Researcher: The site on this Escherichia coli phage tail assembly chaperone poses a mixed chemical problem: its helices expose aromatic and aliphatic side chains among charged ones, beside an acidic loop. An antibody Fv has to cover the greasy parts without stranding the charges.

The target sequence is: PVSVVLREPSAEAWYLWQEVLNGDGEDDDTLSVVAKTRRNLEADVTLFCDVLCDTDLQRVFTPDDREQVLAVYGPVHARLLRQALELIADAESARKK

The starting Fv is: VH: QVQLVQSGAEVKKPGASVKVSCKASGYSFTNYLINWVRQAPGQGLEWMGWIAPYNGFTDYAQKVQGRVTMTADTSTSTAYMDLRSLRSDDTAVYYCARMVWRPKKGSYDVWGQGTTVTVSS VL: DIVMTQTPLSLSVTPGQPASISCKSSQSVVLSDGKKLLYWYLQKPGQPPQLLIYEASNRFSGVPDRFSGSGSGTDFTLKISRVEAEDVGIYYCMQGFKGRATFGQGTKVEIK

Here is the predicted structure of the unmutated complex.
């Protein structure tokens, strides 16, 4: 068991996420369901690698690790990503006014 | 052929809520963010937030944080913006807009026609 | 949030004369690799906004070459070398840093 810390995504990670999500920039009505699913996973992994840190606040994965992380990405990883994004949204919601 | 069609005008009293719909057609709804932008009478554009239909992720502008909920129904290709605890300064035309990264790299290339929401006592 | 400040808020221009619009952000909207997340839109009367310039200096398809964008860091400029009647409307700058858009107040351009 390894302790991890979740952090807010960087500006570069948000930029890369959007770039991956839109794919090659063509109208994607021609993409298969499998191809869309893979693109969505690649987008999520981009954010996941950016938000996951060790207890010294160093990133556990770098952007170069995305393919390796994608190969093992599953429900635990998805839950951690959602938690990281919900903590940011919750903090903004709880903000005075 | 890409099109965003919004629900009709609303008149509300202060303290009420409004839910505006934005129906997409002509493209793959789940793979593009939908942004909501409003424009008060005689005023400029104010970004309210976006939703990613594929997973439901949202991000909201600080000014409306806590009062807005954005949702998407992928089975009907429709995005919704629900604004609660309305005030008179929420009177505006509300637009939905699709964000693309290619070829216009991060721009809003398709906009809905706008929905006028009037909040008056 | 990043605040975008446009000047002037209003221009009245003789057809054929140049116009220049300034947009200043409260913090840098440039990524570490130099990409400038700054956009210009034109809202003609009765219409939704339409894209003119993306990433500070790139004209969107179909936009005449009399429109040009420049700038970096926090200071950006839209120039119209010769204003024509169809250029009437309200011009907005927008930043897209971290996906959180904010717009300038708008600059209304009218023909004398």
């Amino acid at each position: 068991p390894v302790s991890v810390v979740l952090r807010e995504p960087s500006a570069e990670a948000w930029y890369l996420w959007q770039e991956v999500l839109n794919g090659d920039g063509e109208d994607d009505d021609t993409l298969s369901v499998v191809a869309k699913t893979r693109r969505n996973l690649e987008a999520d992994v981009t954010l996941f690698c950016d938000v996951l840190c060790d207890t010294d606040l160093q990133r556990v994965f770098t952007p170069d690790d995305r393919e390796q992380v994608l190969a093992v990405y599953g429900p635990v990883h998805a839950r951690l990503l959602r938690q990281a994004l919900e903590l940011i949204a919750d903090a903004e919601s709880a903000r005075k006014k | 052929q890409v099109q965003l069609v919004q629900s009709g005008a609303e008149v509300k009293k202060p303290g009420a809520s409004v839910k505006v719909s934005c129906k997409a057609s002509g493209y793959s709804f789940t793979n593009y963010l939908i942004n909501w932008v409003r424009q008060a009478p005689g005023q400029g554009l104010e970004w309210m937030g976006w939703i990613a239909p594929y997973n439901g992720f949202t991000d909201y502008a600080q000014k409306v944080q806590g009062r807005v909920t954005m949702t998407a129904d992928t089975s009907t290709s429709t995005a919704y913006m629900d604004l609660r605890s309305l005030r008179s300064d929420d009177t505006a035309v509300y637009y939905c807009a699709r964000m693309v990264w290619r070829p216009k790299k991060g721009s809003y290339d398709v906009w809905g026609q706008g929905t006028t929401v009037t909040v008056s006592s | 949030d990043i605040v975008m400040t446009q000047t002037p808020l209003s221009l009245s221009v003789t057809p054929g004369q140049p116009a220049s619009i300034s947009c200043k952000s409260s913090q840098s909207v440039v990524l570490s690799d130099g990409k400038k997340l700054l956009y210009w839109y034109l809202q003609k009367p009765g219409q939704p906004p339409q894209l003119l310039i993306y990433e500070a200096s790139n004209r969107f398809s179909g936009v005449p070459d009399r429109f040009s964008g420049s700038g970096s860091g926090t200071d950006f400029t839209l120039k119209i070398s010769r204003v024509e009647a169809e250029d009437v409307g309200i011009y907005y700058c927008m930043q897209g840093f971290k996906g959180r858009a904010t717009f300038g107040q708008g600059t209304k351009v009218e023909i004398k």

Modeller: Every structure and binding outcome here is computed rather than measured. Numbering runs sequentially along each chain, not by an antibody scheme, and binder residues are marked VH or VL.

Researcher: The first round is K to M at position 98 of VL, in CDR-L3. The lysine forms a salt bridge with target E8 and rests against A11 and W14. Is this variant predicted to bind worse?

Modeller: Yes, worse, and it cannot be placed reliably on the target. Methionine keeps a long chain but drops the charge, so losing the pairing with target E8 is a plausible cause.

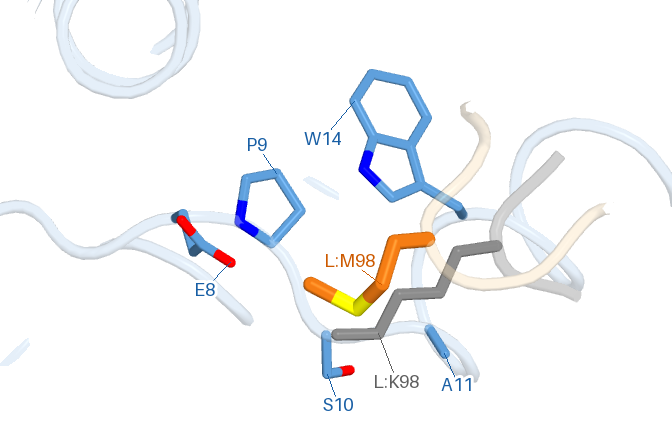
VL K to M at position 98 near target E8, A11 and W14, with the old side chain gray, the new one orange and target residues blue. The close-ups each come from a single predicted structure, whose polar contacts are dashed; the text goes by what most predictions agree on, which may be fewer bonds.

Researcher: Next is L to V at position 31 of VL, in CDR-L1, where leucine touches target A11 and Y15. In which direction does that push predicted binding?

Modeller: Downward, with no dependable pose. Valine is shorter and may not reach that patch.

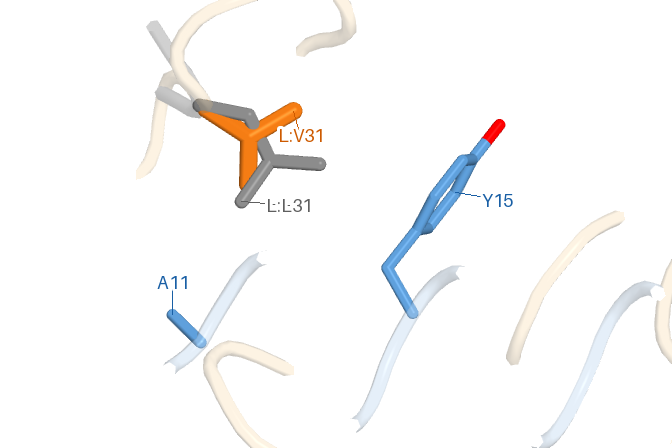
VL L to V at position 31, laid onto the earlier pose, with target A11 and Y15.

Researcher: P to T at position 103 of VH changes a CDR-H3 residue with no stable target contact. Is it correct to expect it to outperform the current lead?

Modeller: Incorrect; it is predicted to underperform, and its placement is uncertain. Contacts don't explain this, though proline's rigidity may shape the loop.

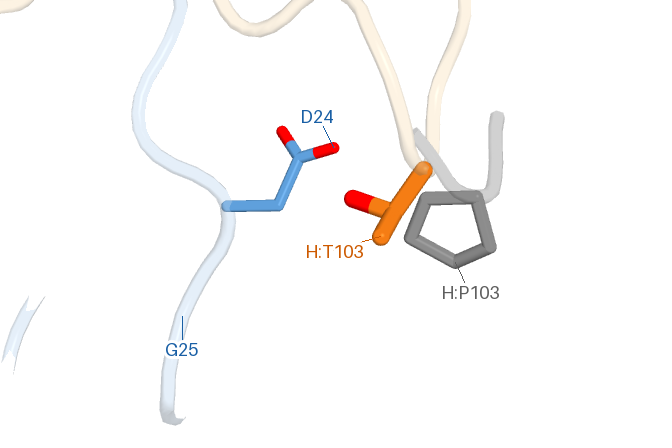
VH P to T at position 103, with target D24 and G25.

Researcher: R to H at position 100 of VL, in CDR-L3, replaces an arginine that salt-bridges target E92. Is the modelled binding worse?

Modeller: No, about equal, so the start remains the current lead. Histidine only grazes target I88, while VH W101 loses its backbone hydrogen bond to target N22 and VH R102 its salt bridge to target D24. The contacts don't show why those losses are tolerated.

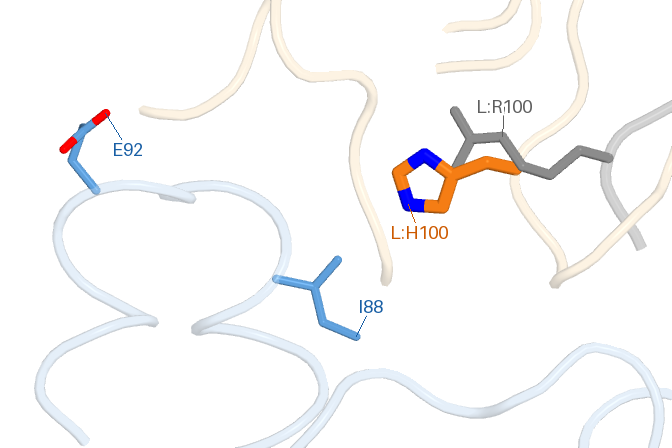
VL R to H at position 100, with target I88 and E92.

Researcher: Which way does R to S at position 100 of VL, replacing that same partner of target E92, move predicted binding?

Modeller: Downward, and no trustworthy pose emerges. Since histidine manages without the salt bridge, serine's small size may be the problem.

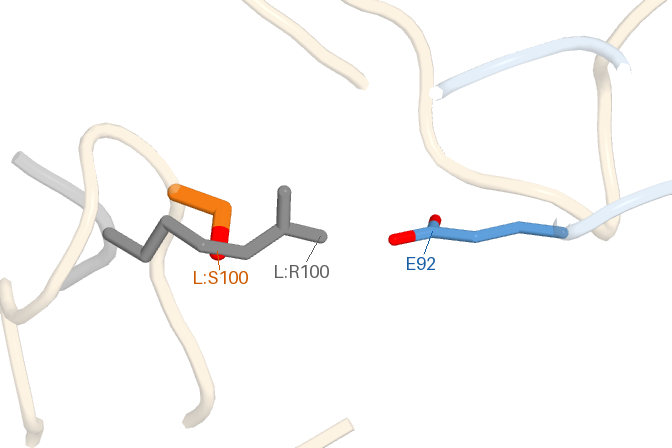
VL R to S at position 100, with target E92.

Researcher: L to D at position 33 of VH alters a CDR-H1 residue lying against target W17. Is it correct that this beats the current lead?

Modeller: Incorrect; predicted binding is weaker, and the pose is unresolved. Burying a carboxylate against a tryptophan probably costs it water with little in return.

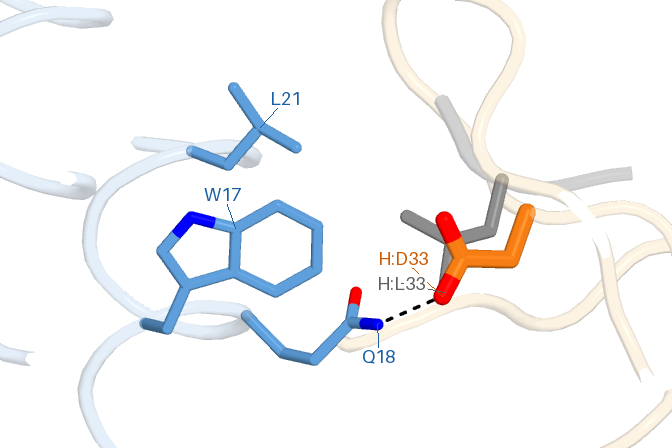
VH L to D at position 33, with target W17, Q18 and L21.

Researcher: Now W to N at position 101 of VH, in CDR-H3. The tryptophan covers target Y15, Q18, E19 and N22, and its backbone hydrogen-bonds to N22. Is the variant expected to bind worse?

Modeller: No, better, and it becomes the current lead. Asparagine keeps the backbone bond and still touches target Q18 and E19. VH L33 and M99 gain contact with target W14, and VH F57 with target W17. Removing bulk may let these other residues settle onto the target's tryptophans.

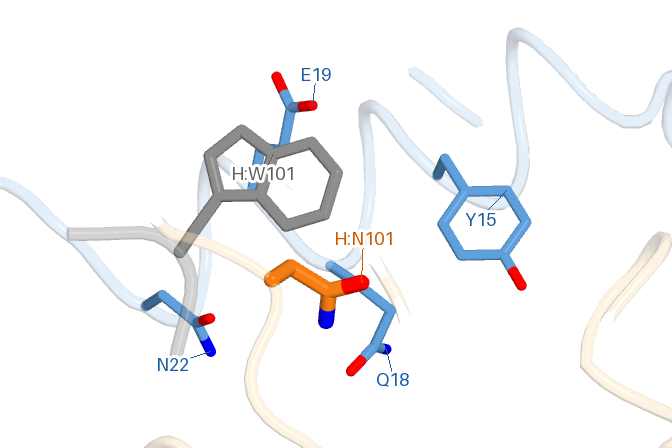
VH W to N at position 101, with target Y15, Q18, E19 and N22.

Researcher: The next round is F to W at position 57 of VH, in CDR-H2. Phenylalanine sits against target W17, L81, R82 and L85. Where does computed binding go?

Modeller: Downward, so phenylalanine stays. Tryptophan keeps those contacts and adds target L47, and VH N101 gains a hydrogen bond to the target's Y15 backbone. However, hydrogen bonds from VH Y54 to target W17 and from VL K98 to the target's P9 backbone disappear. The larger ring may nudge the interface out of alignment.

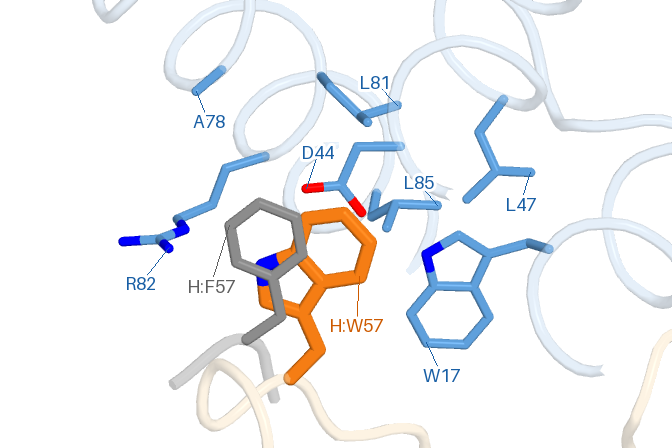
VH F to W at position 57, with target W17, L47, L81, R82 and L85.

Researcher: Consider N to H at position 31 of VH, in CDR-H1. Asparagine hydrogen-bonds to target D28 and R39, and through its backbone to N22. Is it correct to say the variant outperforms the current lead?

Modeller: Correct; it is predicted to bind better, and the edit is carried forward. Histidine keeps the backbone bond, leans on target L21 and R39, and hydrogen-bonds to N40. A ring offering both packing and polarity seems to outweigh the packing lost between VH Y54 and target D44, and between VH F57 and target W17.

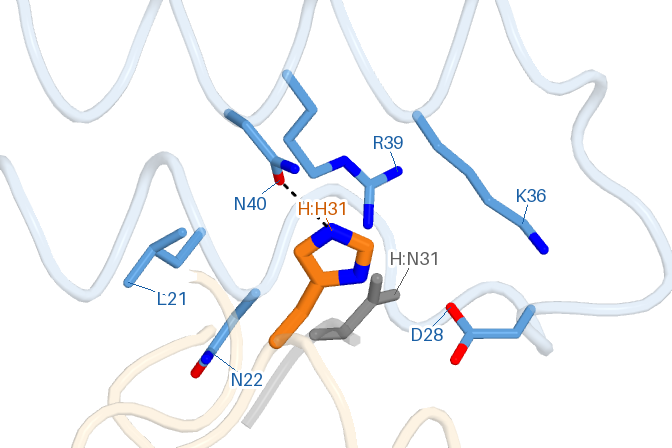
VH N to H at position 31, with target L21, N22, D28, R39 and N40.

Researcher: Take R to K at position 100 of VL, where arginine now pairs with target E8 and E92. Is predicted binding worse?

Modeller: Yes, far worse, with no credible pose. Positive charge alone appears insufficient. Arginine and histidine share a flat, nitrogen-bearing group that lysine and serine lack, which might matter.

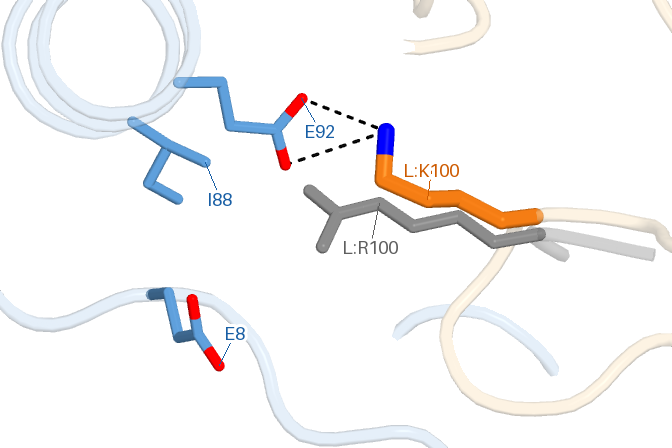
VL R to K at position 100, with target E8, I88 and E92.

Researcher: S to G at position 28 of VH removes a CDR-H1 side chain that touches target D27 and hydrogen-bonds to D28. In which direction does that push modelled binding?

Modeller: Nowhere much, so the edit is not kept. Glycine just brushes target D28. VH H31 trades its hydrogen bond to target N40 for one to R39 and leaves L21, while VH Q62 loses contact with target K96. The serine's bond seems dispensable.

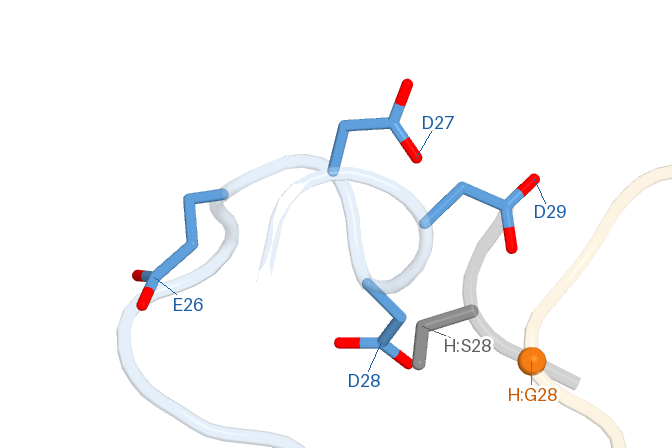
VH S to G at position 28, with target E26, D27, D28 and D29.

Researcher: H to S at position 31 of VH replaces the residue touching target L21 and R39 and bonding to N22 and N40. Is it correct to expect an improvement?

Modeller: Incorrect; predicted binding is far worse. Serine hydrogen-bonds to target D28 and R39, but the ring's packing and the backbone bond to N22 are gone. Contacts reshuffle elsewhere, and VL G96 loses its backbone bond to target Y15. Side-chain hydrogen bonds alone apparently cannot anchor this position.

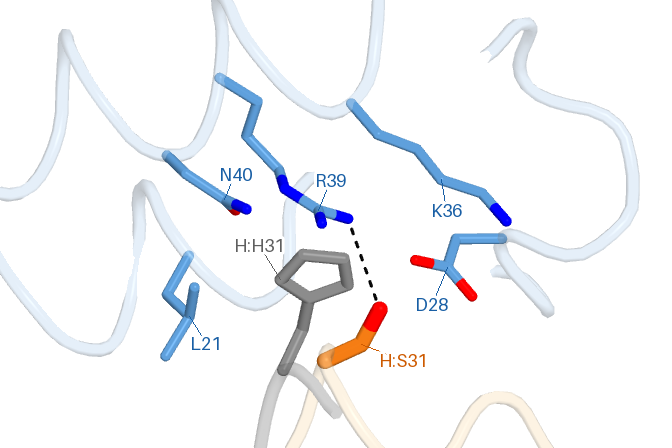
VH H to S at position 31, with target L21, D28, R39 and N40.

Researcher: Next is Y to T at position 54 of VH, in CDR-H2. Tyrosine hydrogen-bonds to target W17 and D44 and nestles against W17, L21 and N40. Is the variant predicted to bind worse?

Modeller: Yes, far worse, and it finds no convincing placement. Threonine has a hydroxyl too, but probably lacks the reach for those bonds and the surface to replace the ring.

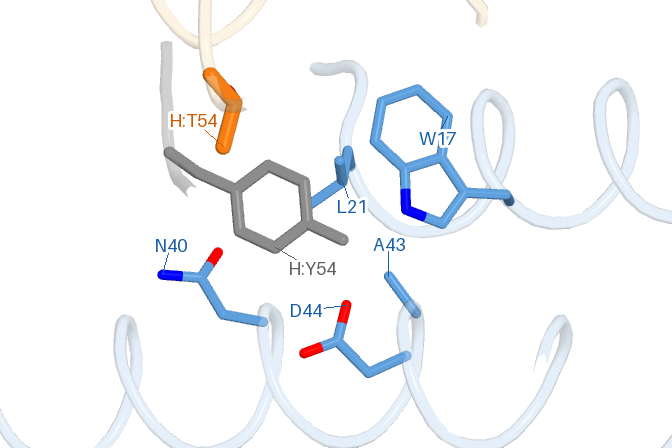
VH Y to T at position 54, with target W17, L21, N40 and D44.

Researcher: Y to R at position 108 of VH changes a CDR-H3 residue with no lasting target contact. Which way does predicted binding move?

Modeller: Upward, making this the current lead. Arginine has no steady contact either, but the pose shifts. VH H31 gains a hydrogen bond to target R39, VH R102 gains one to target Y15, and VH Y54 packs against target D44 again. VH S28 and H31 lose their bonds to target D28 and N40, respectively, and VH L33 leaves target W14. The effect looks indirect, perhaps through loop shape or attraction to the acidic target.

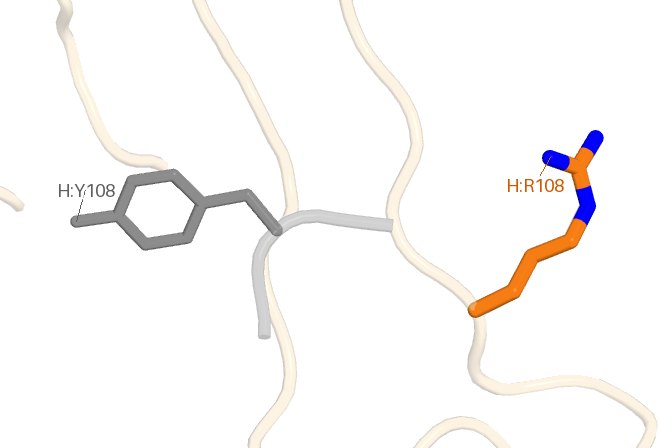
VH Y to R at position 108, with the old binder laid onto the new pose and no target residue close enough to draw.

Researcher: Now H to V at position 31 of VH. Histidine here touches target L21, K36 and R39, hydrogen-bonds to D28 and R39, and holds N22 through its backbone. Is it correct that valine outperforms it?

Modeller: Incorrect; predicted binding is on par, and histidine stays. Valine keeps the backbone bond and the contact with target K36, though hydrogen bonds from VH R102 to target Y15 and VH G106 to target G25 are lost. That backbone bond plus some packing may be enough, since asparagine offers the bond without the packing and serine offers neither.

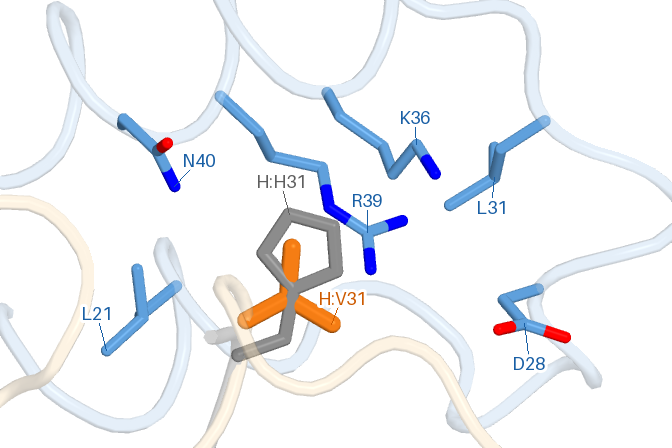
VH H to V at position 31, with target L21, D28, K36 and R39.

Researcher: L to K at position 31 of VL replaces a leucine now lying against target A11, E12 and Y15. Is the variant expected to bind worse?

Modeller: Yes, worse. The pose changes, and lysine makes no stable contact, even with the acidic target E12. Together with valine's result, this suggests the spot needs both leucine's reach and its nonpolar character.

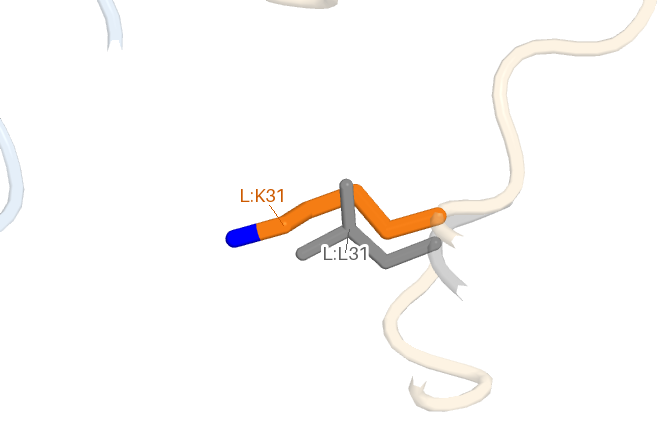
VL L to K at position 31, with the old binder laid onto the new pose and no target residue close enough to draw.

Researcher: Which design ranks best overall?

Modeller: The one carrying three VH edits: W to N at position 101, N to H at position 31 and Y to R at position 108. Its predicted binding is far better than the start's, and its modelled interface is moderately confident.

Its sequence is: VH: QVQLVQSGAEVKKPGASVKVSCKASGYSFTHYLINWVRQAPGQGLEWMGWIAPYNGFTDYAQKVQGRVTMTADTSTSTAYMDLRSLRSDDTAVYYCARMVNRPKKGSRDVWGQGTTVTVSS VL: DIVMTQTPLSLSVTPGQPASISCKSSQSVVLSDGKKLLYWYLQKPGQPPQLLIYEASNRFSGVPDRFSGSGSGTDFTLKISRVEAEDVGIYYCMQGFKGRATFGQGTKVEIK

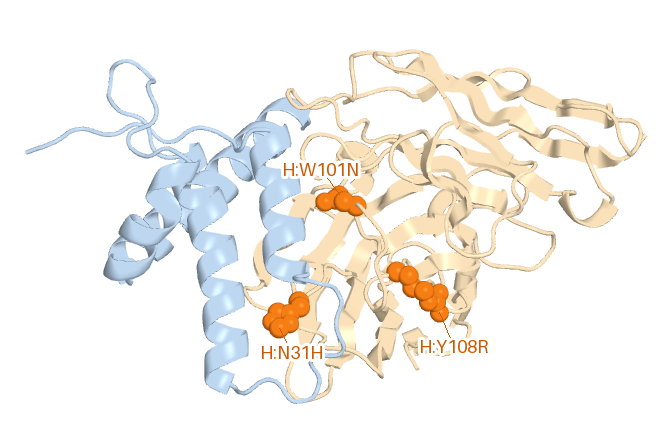
The whole final complex, with the target pale blue, the binder pale orange and side chains that differ from the start as orange spheres.

Researcher: So what does this target want from a binder?

Modeller: The predictions favor hydrophobic cover around target W14 and W17 and nearby L81 and L85, supplied by VH L33, W50, Y54 and F57, with the tyrosine also hydrogen-bonding to target W17 and D44. They favor leucine at VL 31 over target A11 and Y15, and a residue at VH 31, such as histidine or valine, that packs while keeping the backbone bond to target N22.

In CDR-H3, they prefer asparagine to tryptophan at VH 101, along with proline at 103 and arginine at 108, while VH K104 and K105 pair with target E19 and E26. In CDR-L3, they favor lysine at VL 98 and arginine or histidine at VL 100.

They argue against putting charge at VH 33 or VL 31, enlarging VH 57, shrinking VH 54 or VL 31, and placing serine at VH 31 or VL 100. Even a swap that preserves charge, such as lysine at VL 100, can carry a large predicted cost.